Q: The target is a gamma carbonic anhydrase family protein from Actinomycetes, possibly one domain of it: MLLEHRGARPVVPESAYVAPSAVLCGAVVLGERARILHGAVLTAENGEVRVGADVVVMENALVRSRAGHPAILGDAVLVGPHAHVNGAVAEDEVFIATGASMSPERSRAPGRSCGSTACCT

The starting design is a 66-residue minibinder: NSRRTFHRLYDEMADLLAQGKLDQRASDELIGKADAARDAAPPDDAIAQGMRDMLVTYLTEHIANQ

Predicted structure:
């Protein structure tokens, strides 16, 4: 489901896949061959959500921007099921594990603690 | 590079899911490939272990809920 917010609509390239149950809202820009799976939510209530090429956003993940903190996923980032990217920057090829959270306070330091949190190269 | 190998498996899984073709046989084949990719990675590669485990858990649960 693609939703307009504050005059901005999601940009979805022809090569991308967006599952029927996924929600994209506002200034969300997908890269080529991005795959947004069932129940995932990408929402730009303030600012922007940018998704690189070949990104996979898995079941029920949430990617959202915050005021002053765009959410930016580099190329070939993998967002695990139920993960939460909250106004954070994930560099290319970062693997974000199931249920992990990223916040703006740590968006520029991708080496988050291991466990259920994102692991970076 | 094990990351790229695993990412291709996630791409294949996502494409099969989008086409409605992610059945037991496809899942078993992807699990086999995930295990092989983990075995080809260094034994202390925590990212390879995590990517294998996340994919296999997702596939196993997806099939159980069909």
């Amino acid at each position: 489901m693609l939703l307009e917010h504050r005059g901005a609509r999601p940009v979805v390239p022809e090569s991308a896949y967006v599952a029927p149950s996924a929600v994209l809202c506002g200034a969300v820009v997908l890269g080529e061959r991005a795959r947004i799976l069932h129940g995932a939510v990408l929402t730009a209530e303030n600012g922007e959500v940018r998704v690189g090429a070949d990104v996979v956003v898995m079941e029920n993940a949430l990617v959202r921007s915050r005021a002053g903190h765009p959410a930016i996923l580099g190329d070939a980032v993998l967002v695990g099921p139920h993960a939460h990217v909250n106004g954070a920057v994930a560099e290319d090829e970062v693997f974000i594990a199931t249920g992990a959270s990223m916040s703006p306070e740590r968006s520029r330091a991708p080496g988050r603690s291991c466990g259920s949190t994102a692991c970076c190269t | 590079n094990s990351r790229r190998t695993f990412h291709r498996l996630y791409d294949e899984m996502a494409d099969l899911l989008a086409q409605g073709k992610l059945d037991q046989r496809a899942s078993d084949e992807l699990i086999g490939k995930a295990d092989a990719a983990r075995d080809a990675a260094p034994p202390d590669d925590a990212i390879a272990q995590g990517m294998r485990d996340m994919l296999v858990t997702y596939l196993t649960e997806h099939i159980a809920n069909q």

Where do they meet?

A: On target loops and a strand. Binder helix 1 lies along target R35, L37, D54 and E93, while helix 3 covers a largely nonpolar patch around target M58, L78 and F95. Every structure and effect here is computed, with no experimental confirmation.

Q: Each step alters the working design, the best binder so far. What do the swaps D11R, I47V and Y58N do?

A: Binder D11 forms a salt bridge with target R35, I47 grazes target F95, and Y58 rests on target M58 and E59. Computed binding goes down. R11 pairs with target D54 instead, V47 meets target F95, and N58 keeps only target M58. Losing the ring may contribute.

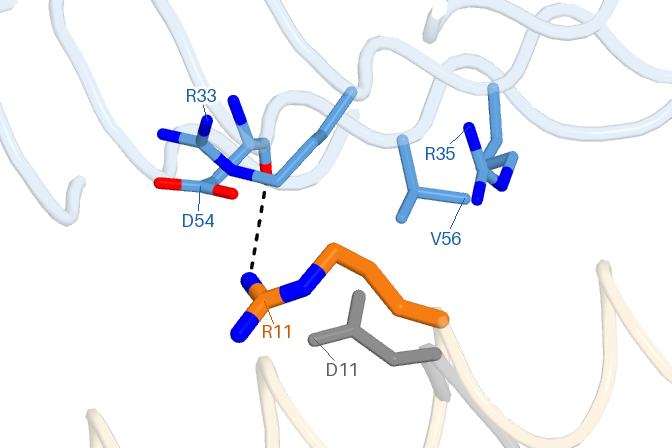
D11R beside target R33, R35, D54 and V56, with the old side chain gray, the new one orange and target residues blue. Here and below, any dashes link polar atoms that lie close in one sampled model; the description keeps to bonds found in a majority of the models.

Q: What about Y10M, D11S and L17M?

A: Y10 lies against target M58 and L78, D11 pairs with target R35, and L17 touches target L37 and H38. The modelled interaction gets weaker. M10 keeps both partners, but S11 and M17 hardly reach the target, which may explain the loss.

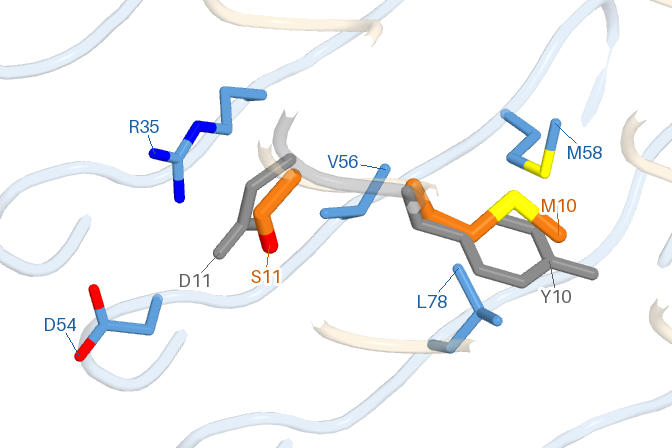
Y10M and D11S with target R35, D54, V56, M58 and L78.

Q: And H7V, G50W and Y58I?

A: H7 hydrogen-bonds to the target backbone at D54 and A76, G50 skims target F95, and Y58 covers target M58 and E59. Predicted affinity decreases sharply, leaving no reliable placement. Valine cannot make histidine's side-chain hydrogen bonds, and tryptophan may crowd the interface.

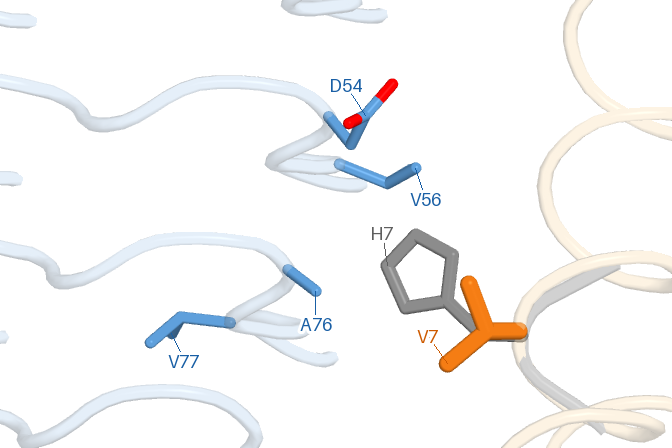
H7V overlaid on the earlier pose, near target D54, V56, A76 and V77.

Q: How do A14I, D15Y and M54L fare?

A: A14 sits against target R35 and L37, D15 pairs with target R35, and M54 nestles among target L78, G80, P81, F95, A97 and T98. Computed binding goes far down. The pose is uncertain, but losing a salt bridge and methionine's flexible fit could both matter.

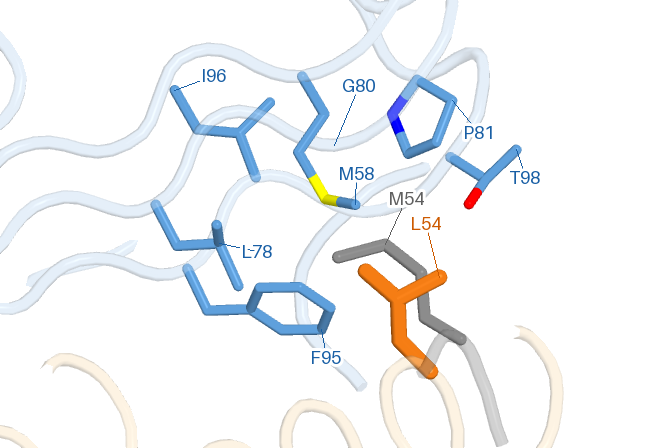
M54L among target L78, G80, P81, F95 and T98.

Q: What happens with D11N, R52Y and Y58F?

A: D11 pairs with target R35, R52 has no lasting contact, and Y58 leans on target M58 and E59. Predicted affinity increases, and this becomes the working design. N11 hydrogen-bonds to target R35, Y52 stays off the target, and F58 keeps both partners, while binder H7 shifts toward target E93. Phenylalanine may suit the patch by offering a ring with no hydroxyl to bury.

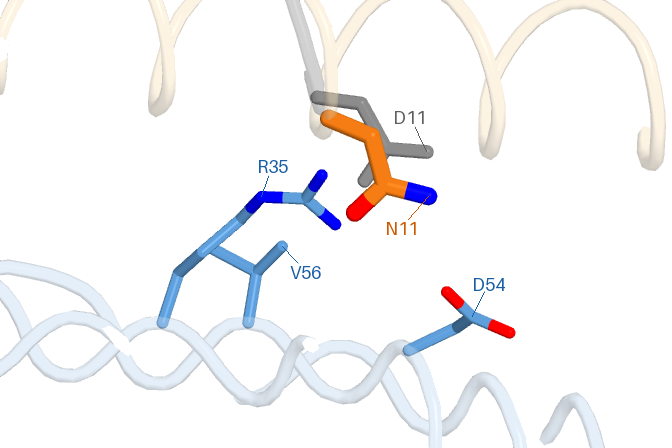
D11N beside target R35, D54 and V56.

Q: What does Q49R do alone?

A: Q49, on helix 3, has no regular target partner. The modelled interaction gets much weaker, and the binder has no dependable pose. The contacts do not explain this.

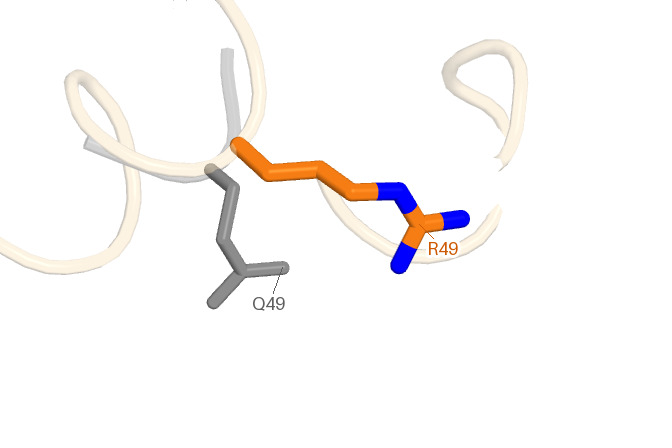
Q49R, with no target residue near enough to draw.

Q: And F58Y alone?

A: F58 rests on target M58 and E59. Computed binding goes down steeply, with no trustworthy placement. This isolates the hydroxyl, which may be costly beside the target's methionine. The starting design does dock with tyrosine, so the penalty probably depends on the surrounding sequence.

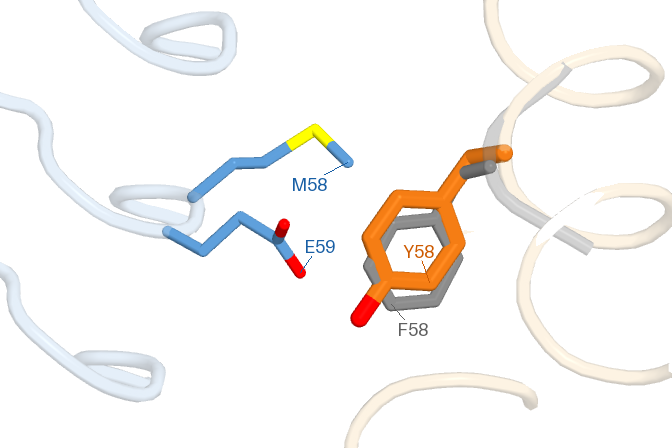
F58Y overlaid on the earlier pose, beside target M58 and E59.

Q: What comes of Y10S, N11T and A14T?

A: Y10 covers target M58 and L78, while N11 and A14 both touch target R35. Predicted affinity decreases greatly, and the new contacts are unresolved. Serine probably leaves a gap where the ring lay, though the threonines could contribute.

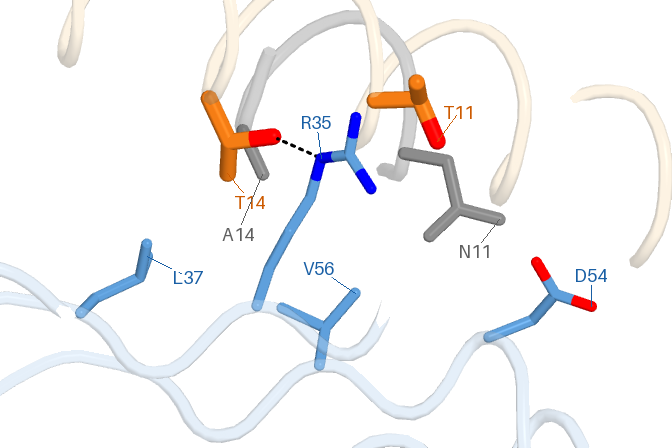
A14T and N11T with target R35, L37, D54 and V56.

Q: How about N11G, M13Q and G50V?

A: N11 hydrogen-bonds to target R35, M13 brushes target M58, and G50 just reaches target F95. The modelled interaction gets far weaker, with no clear pose. Glycine may loosen helix 1, and valine may need more room than position 50 offers.

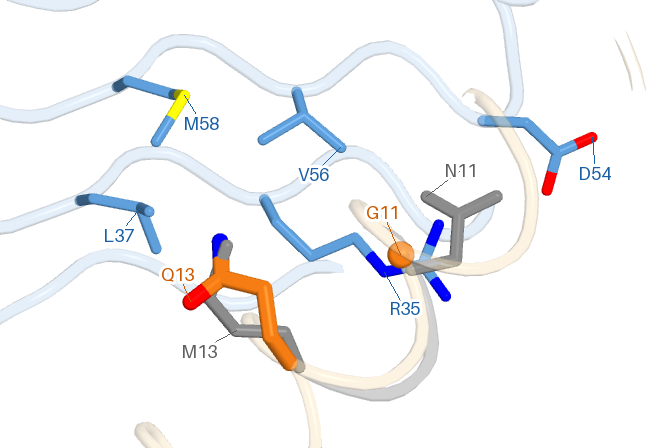
N11G and M13Q with target R35, L37, D54, V56 and M58.

Q: And A14V, D15E and M51R?

A: A14 touches target R35, D15 forms a salt bridge with it, and M51 lies on target F95. Computed binding goes down heavily, and no arrangement is convincing. Glutamate preserves the charge, so likelier causes are a branched side chain at 14 or a new charge at the nonpolar patch.

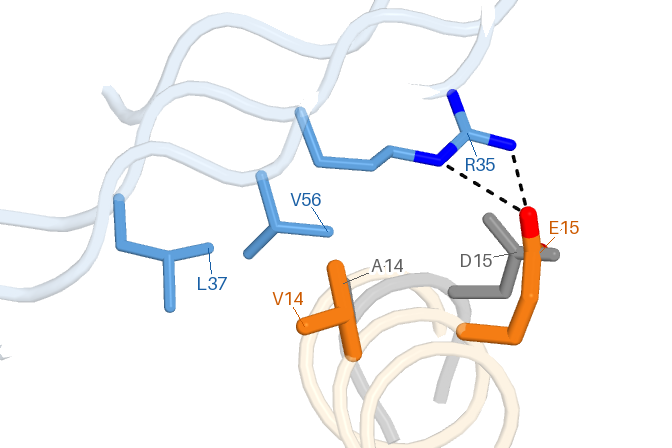
A14V and D15E near target R35, L37 and V56.

Q: What if A36V, Q49R and F58Y come together?

A: Neither A36, on helix 2, nor Q49 steadily touches the target, while F58 meets target M58 and E59. Predicted affinity decreases sharply, without a reliable pose. Q49R and F58Y each do that alone, so this says little about A36V.

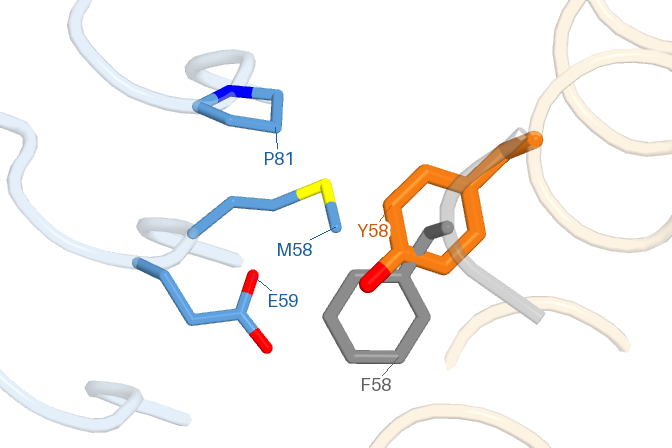
F58Y beside target M58, E59 and P81.

Q: What do N11M, M13V and M51I do?

A: N11 bonds to target R35, M13 grazes target M58, and M51 contacts target F95. Computed binding is about unchanged, so the working design stays. M11 spreads across target R33, R35, D54 and V56, V13 has no steady partner, and I51 keeps target F95. Broader packing may offset the lost hydrogen bond.

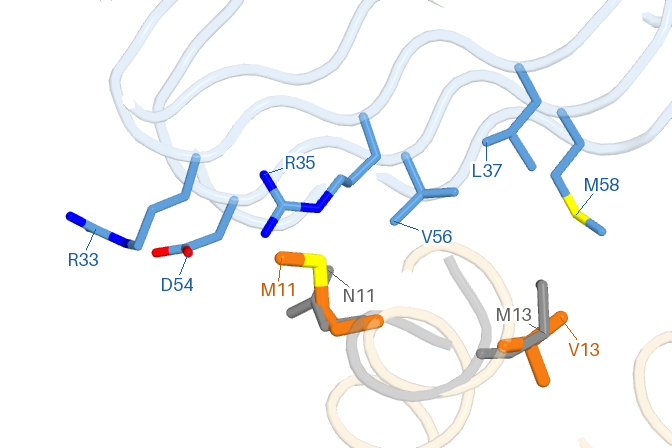
N11M and M13V with target R33, R35, L37, D54, V56 and M58.

Q: And L17F, M51G and M54R?

A: L17 touches target L37, M51 meets target F95, and M54 fills the space around target L78, P81 and F95. The modelled interaction gets much weaker, and the placement is uncertain. Removing one nonpolar side chain and charging another plausibly spoils helix 3's fit.

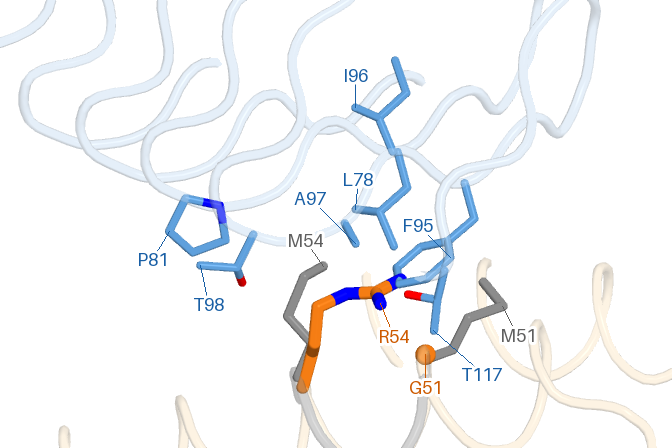
M54R and M51G overlaid on the earlier pose, near target L78, P81, F95, A97 and T98.

Q: How do H7R, N11R and M51L fare?

A: H7 hydrogen-bonds to the target backbone at A76 and E93, N11 bonds to target R35, and M51 rests on target F95. Predicted affinity decreases greatly. R7 forms a salt bridge with target E93, while the bond to target A76 and binder R4's bridge both disappear. R11 touches target D54, and L51 keeps target F95. R7 may be displacing R4 from its partner.

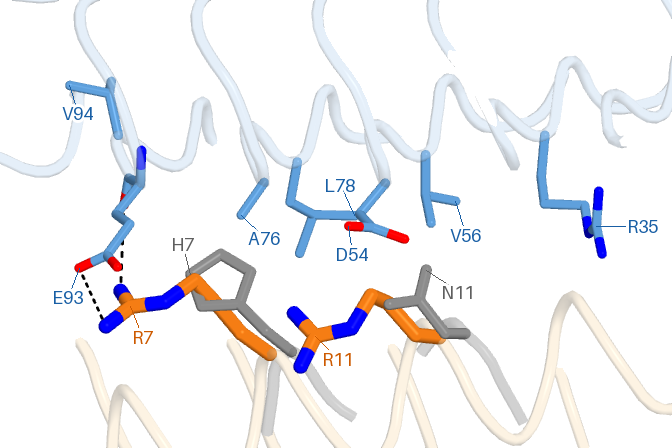
H7R and N11R with target R35, D54, A76 and E93.

Q: What about R4P, F6L and N11R?

A: R4 pairs with target E93, F6 has no lasting contact, and N11 bonds to target R35. Computed binding goes up, and all three swaps enter the working design. P4 and L6 make no steady contact. R11 lies against target D54 and R35, despite sharing the latter's charge, and binder H7 leaves target E93 to settle against target A76. The cause is unclear, since R11 also appears in steps that lose ground.

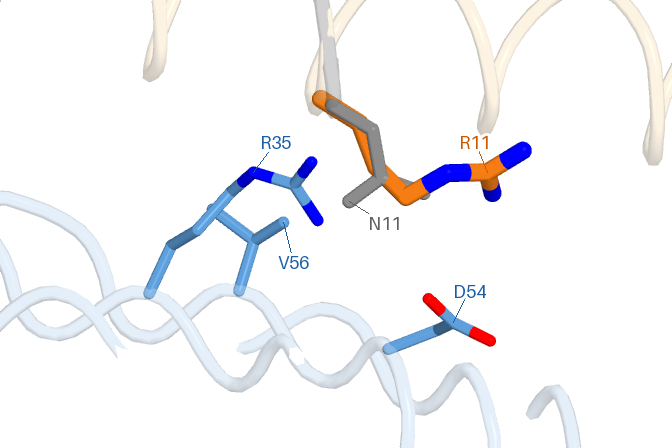
N11R beside target R35, D54 and V56.

Q: And P4R alone?

A: P4 has no regular target partner. The modelled interaction gets stronger, and the swap is carried forward. R4 regains its salt bridge with target E93, the likely reason, although arginine also suits a helix better than proline. The previous step apparently gains despite its proline.

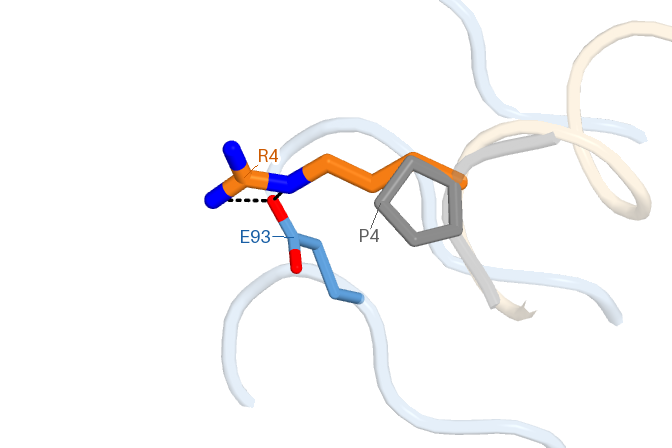
P4R beside target E93.

Q: What does A14S do?

A: A14 sits against target R35 and L37. Predicted affinity holds about level, and alanine stays. S14 keeps target R35 but loses target L37, while binder I47 picks up target A118. Serine is probably small enough to fit.

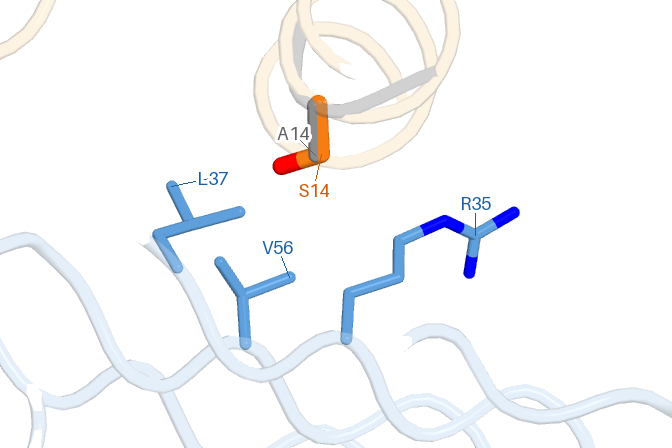
A14S near target R35, L37 and V56.

Q: And R11Q, A18L and I47R?

A: R11 touches target R35 and D54, A18 meets target Y17, and I47 lies on target F95. Computed binding goes down. Q11 hydrogen-bonds to target D54, L18 reaches target Y17, A19, L37 and H38, and R47 keeps target F95 while bonding to the backbone of target E93. These added contacts do not explain the loss.

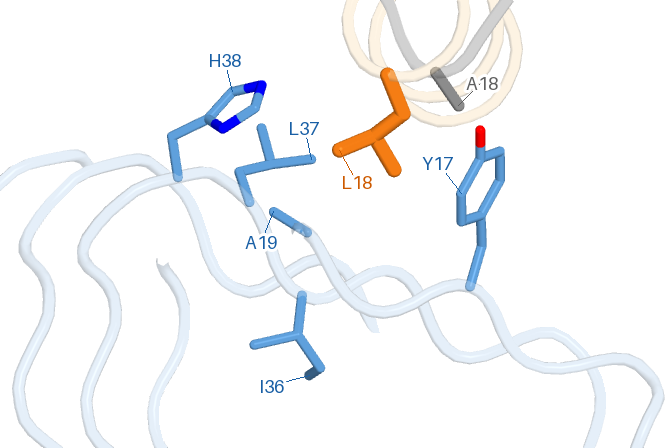
A18L among target Y17, A19, I36, L37 and H38.

Q: What happens with R4P, M51R and M54L?

A: R4 forms a salt bridge with target E93, M51 rests on target F95, and M54 sits among target L78, G80, P81, F95, A97 and T98. The modelled interaction gets far weaker, and the binder cannot be placed with confidence. Proline gives up the salt bridge, and the other two swaps, each part of an earlier steep loss, may disturb helix 3's fit on the nonpolar patch.

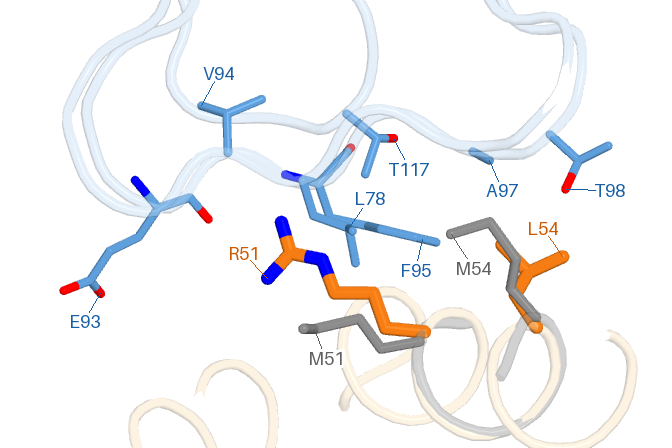
M54L and M51R overlaid on the earlier pose, near target L78, E93, F95, A97 and T98.

Q: Which design comes out best overall?

A: The one carrying F6L, D11R, R52Y and Y58F, whose predicted affinity is far above the start's and whose interface is confidently modelled: NSRRTLHRLYREMADLLAQGKLDQRASDELIGKADAARDAAPPDDAIAQGMYDMLVTFLTEHIANQ

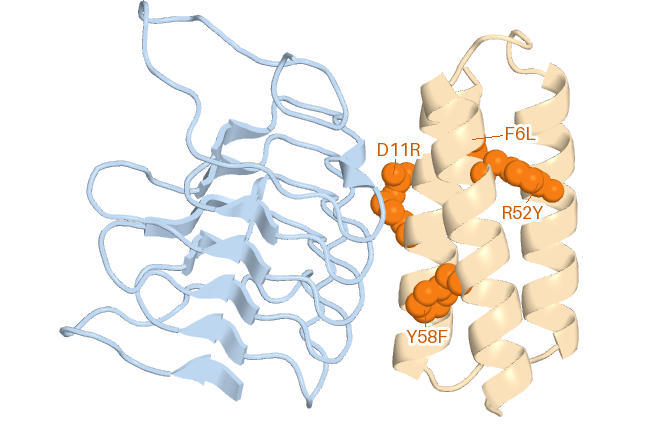
The final complex, with the target pale blue, the binder pale orange and side chains that differ from the start as orange spheres.

Q: What does this target want from a binder?

A: The predictions favor a nonpolar face on helix 3: flexible M54 among target L78, P81 and F95, hydrophobic side chains at 47 and 51 against target F95, and phenylalanine at 58 over target M58 and E59.

On helix 1 they favor R4 paired with target E93, H7 bonded to the backbone of target A76, Y10's ring on target M58 and L78, small residues at 14 and 18, and D15 paired with target R35. Position 11 accepts arginine, asparagine or methionine, depending on the accompanying swaps.

Single swaps argue against proline at 4, arginine at 49 and tyrosine at 58. The predictions also disfavor charge at 47, 51 or 54, bulk at 14 or 50, and replacing H7 or M54, though more tentatively, because those changes come in groups.